# Side-chain changes in a nanobody designed against an antirestriction protein

The target was an antirestriction protein from an unclassified Aliivibrio, or possibly one domain of it.

Target sequence: MFHKMAPTAYLILESNIYNFASKYIKDYDGGSWNFEEIEDVWYAYPHIGECVLFNPNNYFEETVDEKIAGLAITMYTYNQLAWHYHGTNNVLCEFFIDRYYTLREHCNSAEIFRFLD

Starting nanobody, numbered sequentially along the chain: QVQLQESGGGLVQAGGSLRLSCAASGSLNSINGMGWYRQAPGKEREFVATILSLGGTLYADSVKGRFTISRDNAKNTVYLQMNSLKPEDTAVYYCAVTFIRSVDTVTLDDYWGQGTQVTVSS

The two are predicted to dock like this:
């Protein structure tokens, strides 16, 4: 097939981004998304303007702009997928964790770090 | 259970443009990706572009900057705008729809169109 790991990984990534956006962006009900890269690492954000991003597990709840919300959800998704495949599919685990740390290295948002904590 | 109808292929001069369309019908819930592959004579089928359910796009390196994939959700139709065409782009172009059957086992199902010929003359 084509470079089977990269397209497959992004299919999985995007489907999980939608699920987590529904969970952690208050009143999210779909819509269109934009995609951008930081250091050749892909992230997504929804076209919703300012929104409330929340994580009930650490009591984070703040109003942020759409790019902060999208980057936060994307980084969360990379990390969750790396955890999911750890020990069962090490190629996908490494694919996702490498991208998580690249984004983390270039992210300077205190809100994102508090959301992820 | 997905039917794909491709259109838009043809003959074009090098440097020209074409727009391919692929209309999907049938069981469209849970589609994770829609995209295009191509097969030139004597070569294996290769990936061209895909658009994911939220609108994320992926391109083969050989077409980046020249081809644009887009989707009309109301019509369940995917488009491939092909600009700056080269003779090397000559191939049968296939529409594909992909479902994730299992994230755990990384299992995908692909459905394919019949193909449309694109010929780029020098």
């Amino acid at each position: 097939m084509f470079h089977k790991m990269a397209p497959t990984a992004y299919l999985i990534l995007e489907s999980n981004i939608y699920n987590f956006a529904s969970k952690y962006i208050k009143d999210y009900d779909g819509g269109s998304w934009n995609f951008e890269e930081i250091e050749d690492v892909w992230y997504a954000y929804p076209h919703i303007g300012e929104c409330v991003l929340f994580n009930p597990n650490n009591y984070f709840e703040e109003t942020v702009d759409e790019k902060i919300a999208g980057l936060a959800i994307t980084m969360y998704t990379y990390n969750q997928l790396a955890w999911h495949y750890h020990g069962t599919n090490n190629v996908l685990c490494e694919f996702f964790i490498d991208r998580y740390y690249t984004l983390r290295e270039h992210c300077n948002s205190a809100e994102i770090f508090r959301f992820l904590d | 259970q997905v039917q794909l109808q491709e259109s838009g292929g043809g003959l074009v001069q090098a440097g020209g443009s074409l727009r391919l369309s692929c209309a999907a019908s049938g069981s469209l819930n849970s589609i994770n990706g829609m995209g295009w592959y191509r097969q030139a004579p004597g070569k294996e089928r290769e990936f061209v572009a895909t658009i994911l359910s939220l609108g994320g796009t992926l391109y083969a390196d050989s077409v980046k900057g020249r081809f644009t994939i887009s989707r009309d959700n109301a019509k369940n139709t995917v488009y491939l705008q092909m600009n700056s065409l080269k003779p090397e782009d000559t191939a049968v172009y296939y529409c594909a729809v992909t479902f994730i059957r299992s994230v755990d086992t990384v299992t995908l199902d692909d459905y394919w169109g019949q193909g449309t010929q694109v010929t780029v003359s020098s």

All structures and outcomes below were computed with a structural model, so they are plausible but have not been confirmed by measurement.

## 1. G56L

The G56L change made predicted binding stronger. Gly56, in the binder's CDR2, had offered only a backbone hydrogen bond to target Glu14. Leucine gave up that bond but rested against target Tyr10 and Trp42, and covering these aromatic rings with a nonpolar side chain probably explains the gain. Binder Ile31 also reached target Glu14 and Tyr18, while binder Leu52 lost touch with Glu14. This mutant became the parent sequence.

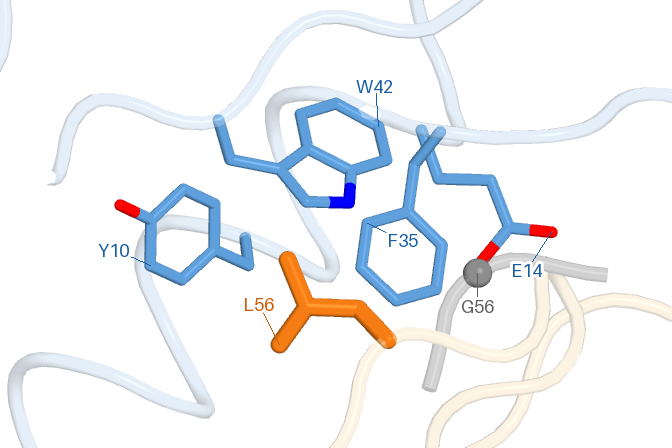
G56L, with the old side chain in gray, the new one in orange, and target Tyr10, Glu14, Phe35 and Trp42 in blue. These views use one predicted model apiece and draw its polar contacts as dashes; some don't hold up in repeat predictions, and the text doesn't count them.

## 2. I31P+I100L+T107R

Predicted binding was weaker for I31P+I100L+T107R, and the parent sequence stayed. In CDR1, Ile31 had touched target Glu14, Ser15 and Tyr18, whereas proline reached only Ser15. In CDR3, Leu100 kept isoleucine's contacts with target Leu11 and Ile12, and position 107 had no lasting contact as either residue. The smaller CDR1 footprint may have mattered, but this mutant alone could not separate the changes.

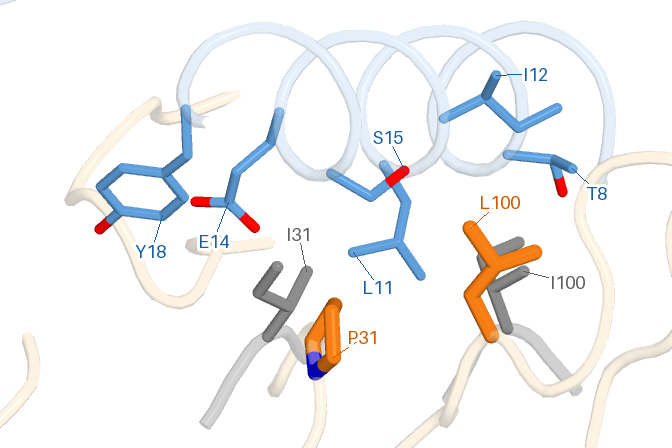
I31P and I100L near target Leu11, Ile12, Glu14, Ser15 and Tyr18.

## 3. I100L

On its own, I100L left predicted binding about the same and was not adopted. Leucine and isoleucine are equally large and both nonpolar, and either could lie against Leu11 and Ile12 of the target's helix. A contact between binder framework residue Phe47 and target His3 disappeared at no evident cost.

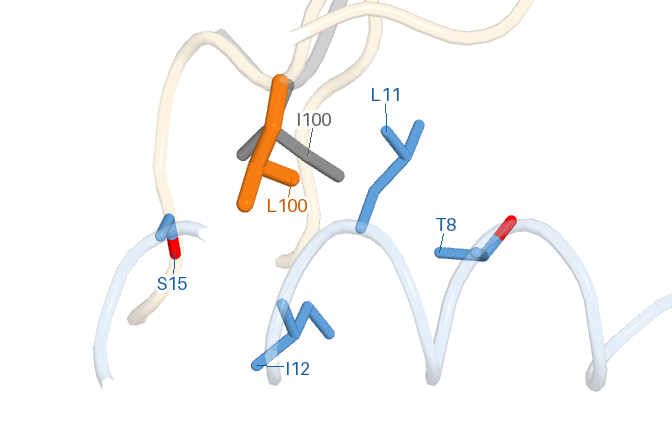
I100L beside target Thr8, Leu11, Ile12 and Ser15.

## 4. I31P

With I31P alone, predicted binding was essentially unchanged, so the parent sequence was retained. Proline still met target Glu14 and Ser15 but no longer reached Tyr18, which suggests that this contact contributed little. Neither I31P nor I100L, taken singly, reproduced the loss in mutant 2.

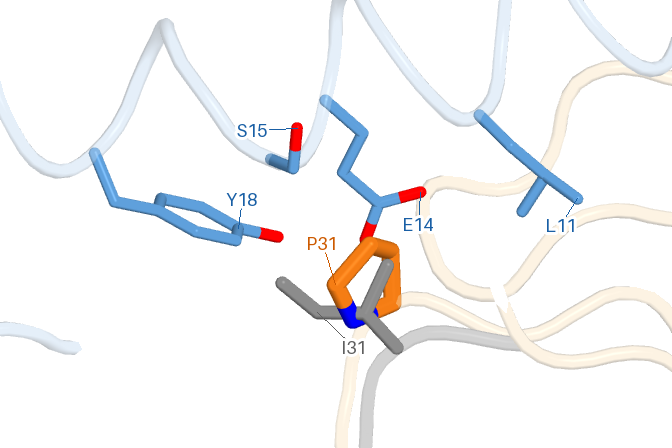
I31P beside target Leu11, Glu14, Ser15 and Tyr18.

## 5. L56S

L56S made predicted binding much weaker and was discarded. The model could no longer place the binder with confidence, so there were no new contacts to inspect. Leu56 had covered target Tyr10 and Trp42, and a small, polar serine is probably a poor partner for those rings. Lost coverage may not be the whole explanation, since the starting design had docked with glycine here.

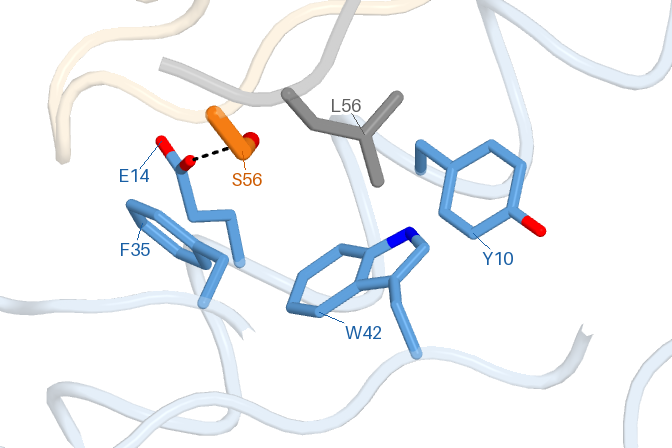
L56S with target Tyr10, Glu14, Phe35 and Trp42.

## 6. N29S+I31P+I100L

The combination N29S+I31P+I100L made no appreciable difference to predicted binding, and the parent sequence stood. Binder position 29 had no persistent contact before or after. Pro31 touched target Glu14 and Ser15, while Leu100 stayed against target Leu11 and Ile12. Since the pair shared with mutant 2 was tolerated here, suspicion for that loss fell on T107R in that combination, although the contacts offered no mechanism.

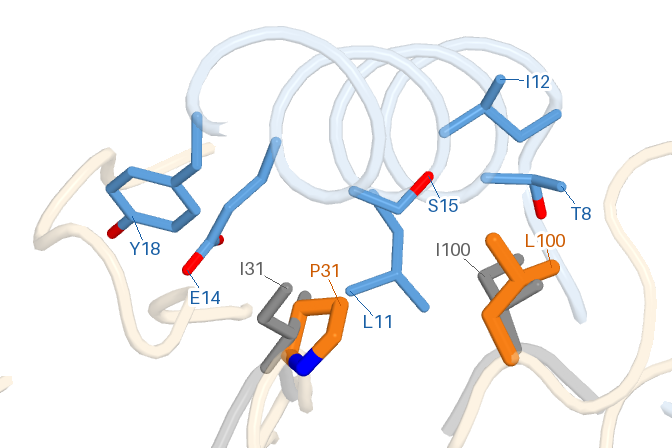
I31P and I100L with target Leu11, Ile12, Glu14, Ser15 and Tyr18.

## 7. I31V+L58Y+D104V

Predicted binding became far weaker with I31V+L58Y+D104V, which was not kept. No reliable complex emerged. In the parent sequence, Leu58 of CDR2 sat against target Ala6 and Pro7, and Asp104 of CDR3 hydrogen-bonded to target His84. Tyrosine may have been too bulky at 58, and a valine side chain could not make the bond at 104. Either seems a likelier cause than shortening Ile31, where even proline had been tolerated.

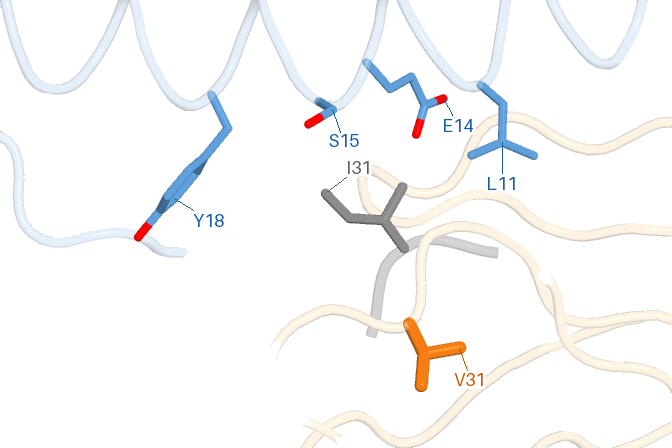
I31V with target Leu11, Glu14, Ser15 and Tyr18.

## 8. N32V+L54Y+L58Y

N32V+L54Y+L58Y gave much weaker predicted binding and was dropped. The binder's placement became uncertain. Its Asn32 had only grazed target Leu11, but its Leu54 had nestled among target Glu14, Tyr18, Trp33 and Trp42 while hydrogen-bonding to Glu14 through the backbone. Larger, polar-tipped rings at 54 and 58 may have crowded CDR2, though no change was isolated.

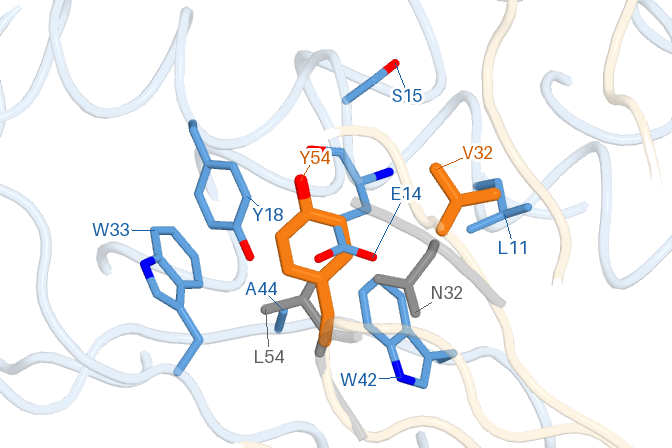
L54Y and N32V, laid onto the parent sequence's pose, near target Leu11, Glu14, Tyr18, Trp33 and Trp42.

## 9. N32V+S53E+L54P+L108K

For N32V+S53E+L54P+L108K, predicted binding was far weaker, and the parent sequence remained. The model found no convincing arrangement of the two proteins. Binder Ser53 and Leu54 had both hydrogen-bonded to target Glu14. Glutamate at 53 would bring a like charge near that carboxylate, and proline at 54 has no backbone NH to donate. Replacing binder Leu108, which had touched target Thr8, and binder Asn32 could also have contributed.

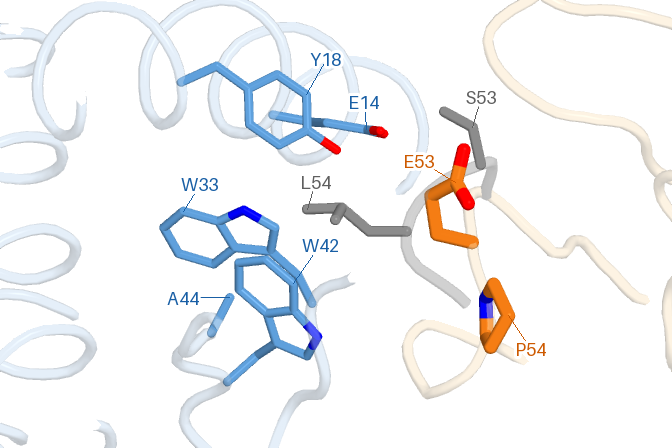
L54P and S53E, laid onto the parent sequence's pose, near target Glu14, Tyr18, Trp33 and Trp42.

## 10. G33E+L54R+L56E+I100F

Much weaker predicted binding followed G33E+L54R+L56E+I100F, and the mutant was set aside. It had no dependable docked structure. The binder's Leu54 and Leu56 had covered the target's aromatic patch, where charged replacements would probably be costly to bury. Binder Gly33 and Ile100, both near target Leu11, also grew larger, so the blame could not be assigned.

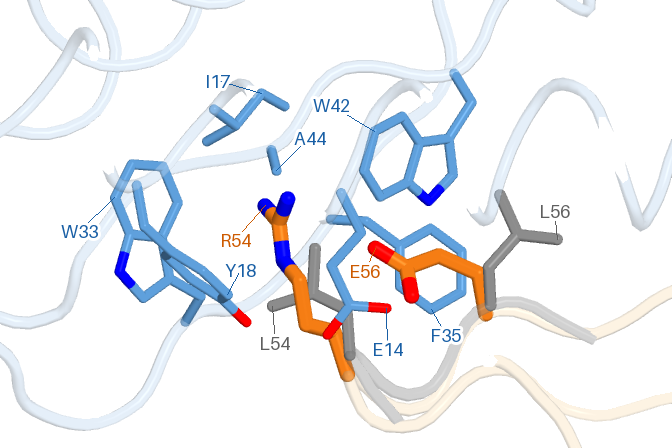
L54R and L56E, laid onto the parent sequence's pose, near target Glu14, Tyr18, Trp33, Phe35 and Trp42.

## 11. G33Y+L52K+S53G+I100V

G33Y+L52K+S53G+I100V left predicted binding far weaker and was not carried forward. The modelled position was too uncertain to read. Binder Leu52 had lain against target Tyr10 and Leu11, an unpromising setting for lysine's charge, and tyrosine at binder position 33 may have lacked room beside Leu11. The other changes removed a side chain near target Glu14 and shortened the one meeting target Leu11 and Ile12.

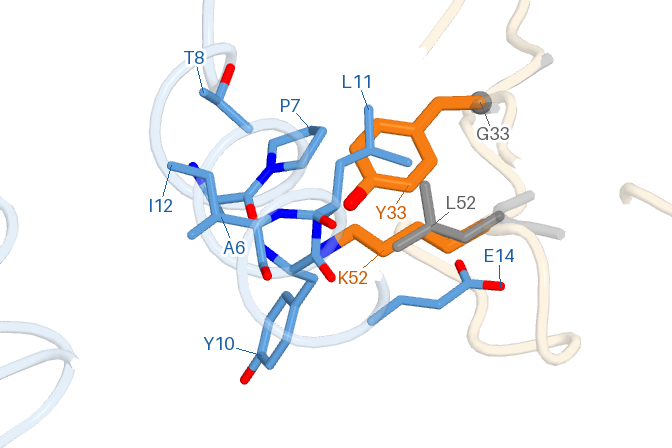
L52K and G33Y, laid onto the parent sequence's pose, near target Pro7, Tyr10, Leu11 and Glu14.

## 12. I31T+T50V+S53I

Predicted binding was weaker after I31T+T50V+S53I, so the parent sequence was kept. Binder Thr31 lost isoleucine's contacts with target Glu14, Ser15 and Tyr18, and binder Val50 lost threonine's contact with target Pro7. Ile53 still hydrogen-bonded to target Glu14 through its backbone. New contacts elsewhere in CDR2, including Leu54 with target Ile17, apparently did not compensate, but the responsible change remained unknown.

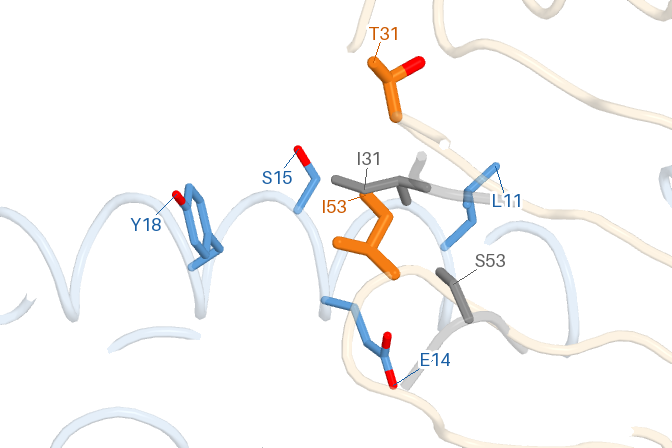
I31T and S53I with target Leu11, Glu14, Ser15 and Tyr18.

## 13. N29S

N29S by itself had no real effect on predicted binding and was not adopted. Neither side chain at this CDR1 position engaged the target steadily. Contacts nevertheless shifted: binder Ile31 left target Glu14, Ser15 and Tyr18, while binder Ser53 and Gly55 gained backbone hydrogen bonds to Glu14. Losing the Ile31 contacts therefore need not be costly, which cautions against blaming them for mutant 12.

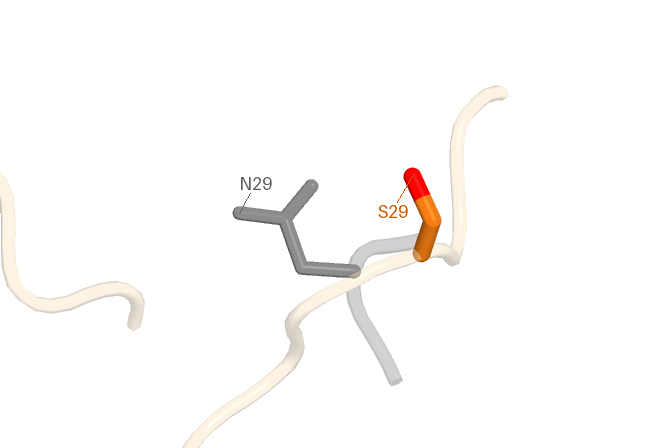
N29S, with the parent sequence laid onto the new pose and no target residue close enough to be drawn.

## 14. L52F+D104L+L108M

With L52F+D104L+L108M, predicted binding was much weaker, and the parent sequence stayed in place. No trustworthy complex was obtained. A rigid phenylalanine might not fit where binder Leu52 met target Tyr10 and Leu11, and methionine altered the binder side chain beside target Thr8. As in mutant 7, a nonpolar residue at 104 could not replace the side-chain hydrogen bond to target His84, a suggestive pattern rather than proof.

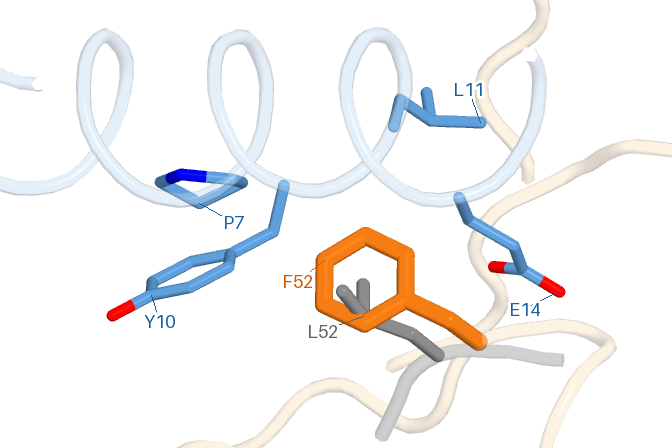
L52F with target Pro7, Tyr10, Leu11 and Glu14.

## 15. L56G+I100L+S102D

L56G+I100L+S102D resulted in weaker predicted binding and was not retained. Binder Gly56 only brushed target Glu14, Phe35 and Trp42, whereas leucine had sat firmly against Tyr10 and Trp42. Binder Leu100 preserved its contacts, and position 102 in CDR3 made no lasting ones. Because I100L alone was neutral and the reversal undid mutant 1, losing Leu56 was the likeliest cause.

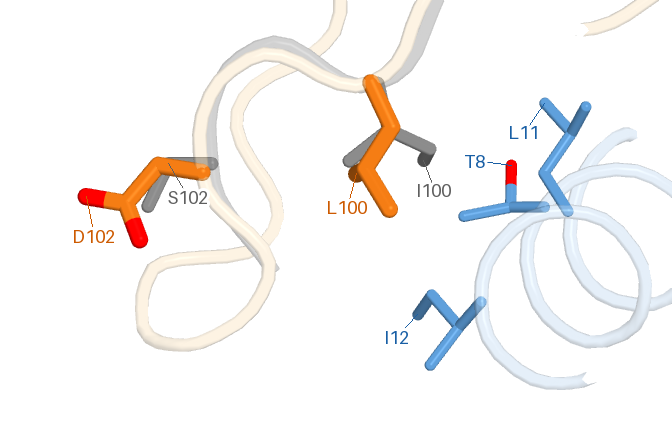
I100L and S102D near target Thr8, Leu11 and Ile12.

## 16. S53T+L58D+I100D

Far weaker predicted binding came with S53T+L58D+I100D, leaving the parent sequence unchanged. The model did not settle on a binding position. Threonine was a modest replacement for binder Ser53, but the aspartates put charges where binder Leu58 had met target Ala6 and Pro7, and where binder Ile100 had met target Leu11 and Ile12. Such nonpolar surfaces offer a carboxylate little to replace the water it loses.

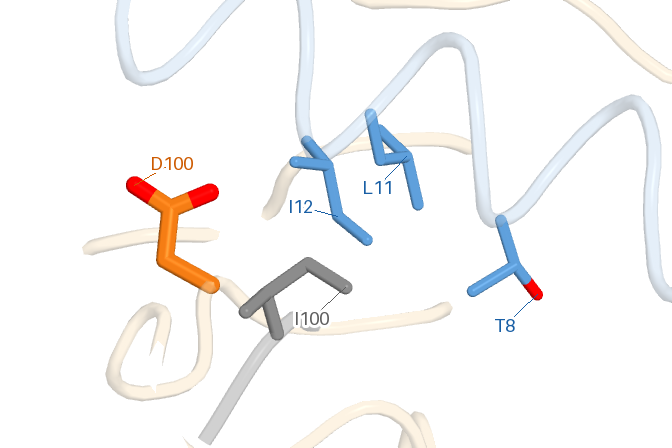
I100D, laid onto the parent sequence's pose, beside target Thr8, Leu11 and Ile12.

## 17. S30G+I100L+T107R+D110T

Predicted binding grew stronger with S30G+I100L+T107R+D110T, which became the new parent sequence. The changed residues did not explain why. Binder positions 30 and 107 had no steady contacts, Leu100 kept target Leu11 and Ile12, and Thr110 gave up aspartate's salt bridge to target Lys4.

Elsewhere, binder framework residue Asp61 touched target Met1 and hydrogen-bonded to the backbone of Phe2, and binder Ile31 gained target Leu11 while losing Tyr18. Binder Phe47 and Thr50 lost target His3 and Pro7, respectively. A small repositioning may have helped, and Arg107 was evidently acceptable in this combination.

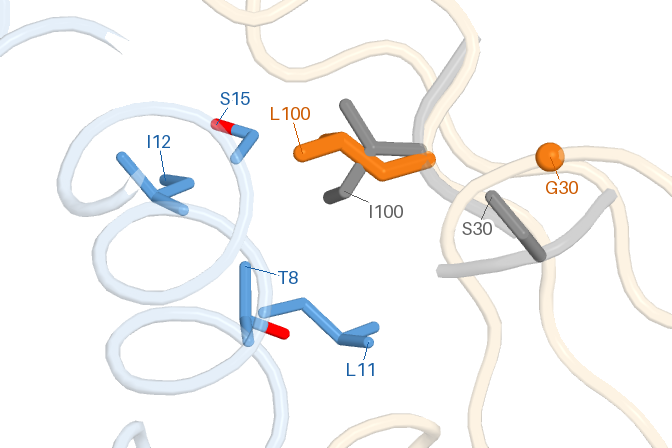
I100L and S30G with target Thr8, Leu11, Ile12 and Ser15.

## 18. L58V

Under L58V, predicted binding held about level, and leucine was kept. Binder Leu58 had contacted target Ala6, Pro7 and Tyr10. Valine retained Pro7 and Tyr10 and exchanged Ala6 for Phe2. Either aliphatic side chain seemed to suit this spot, whereas tyrosine and aspartate had appeared only in much poorer combinations.

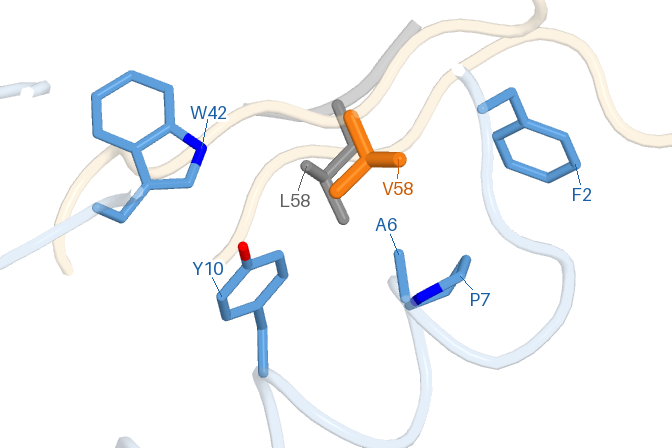
L58V among target Phe2, Ala6, Pro7, Tyr10 and Trp42.

## 19. S53Y+D104H+L108T

S53Y+D104H+L108T produced stronger predicted binding and was carried forward. Binder His104 kept a hydrogen bond to target His84 and also lay against it, as a polar ring can. Binder Tyr53 preserved the backbone bond to target Glu14, and binder Leu56 gained one. Binder Thr108 lost leucine's contact with target Thr8, and contacts from binder Leu54 to target Tyr18 and binder Val106 to target Ile12 also lapsed. The fuller engagement of His84 is a plausible reason for the gain, but it was not tested alone.

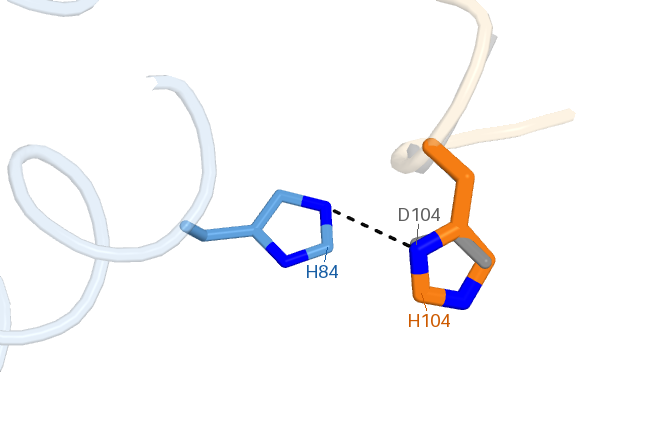
D104H beside target His84.

## What the target wants from a binder

Mutant 19 was the best design overall, with a confidently modelled interface and much stronger predicted binding than the start. It carried S30G+S53Y+G56L+I100L+D104H+T107R+L108T+D110T.

Final sequence: QVQLQESGGGLVQAGGSLRLSCAASGSLNGINGMGWYRQAPGKEREFVATILYLGLTLYADSVKGRFTISRDNAKNTVYLQMNSLKPEDTAVYYCAVTFLRSVHTVRTDTYWGQGTQVTVSS

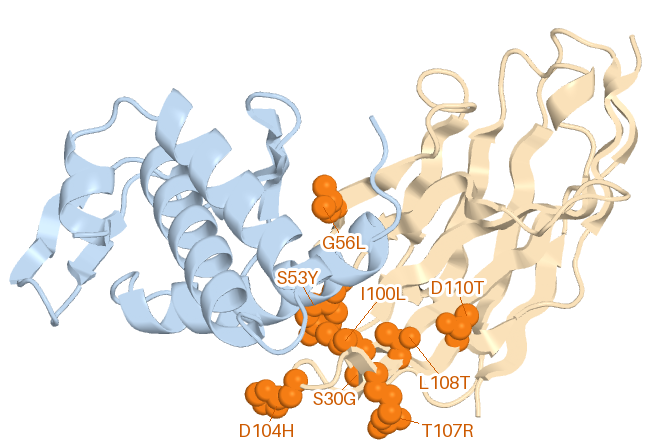
The final complex, with the target in pale blue, the binder in pale orange, and side chains that differ from the start as orange spheres.

The predictions favored aliphatic side chains in CDR2. The best evidence was for binder Leu56, which covered target Tyr10, Phe35 and Trp42. Binder Leu54 met target Trp33 and Phe35, Leu52 met target Tyr10 and Leu11, and leucine or valine at 58 met target Pro7 and Tyr10. The backbone of binder residues 53 to 56 hydrogen-bonded to target Glu14, which probably explains why side chains as different as serine and tyrosine could serve at 53.

In CDR3, the predictions favored leucine or isoleucine at 100 against target Leu11 and Ile12, and a hydrogen-bonding side chain at 104 for target His84. Binder Val103 bonded to target Tyr85 through its backbone, and binder Val106 lay against Tyr85 and Leu92. Framework residues Phe47 and Asp61 engaged the target's N-terminal end. These last four positions were never varied. Binder positions 29 and 31 tolerated serine and proline, respectively.

The clearest thing to avoid was serine or glycine at binder position 56. On evidence from combined changes only, the predictions also disfavored charges at binder positions 52, 54, 56, 58 and 100, aromatic rings at 52, 54 and 58, proline at 54, large residues at 33, and purely nonpolar side chains at 104.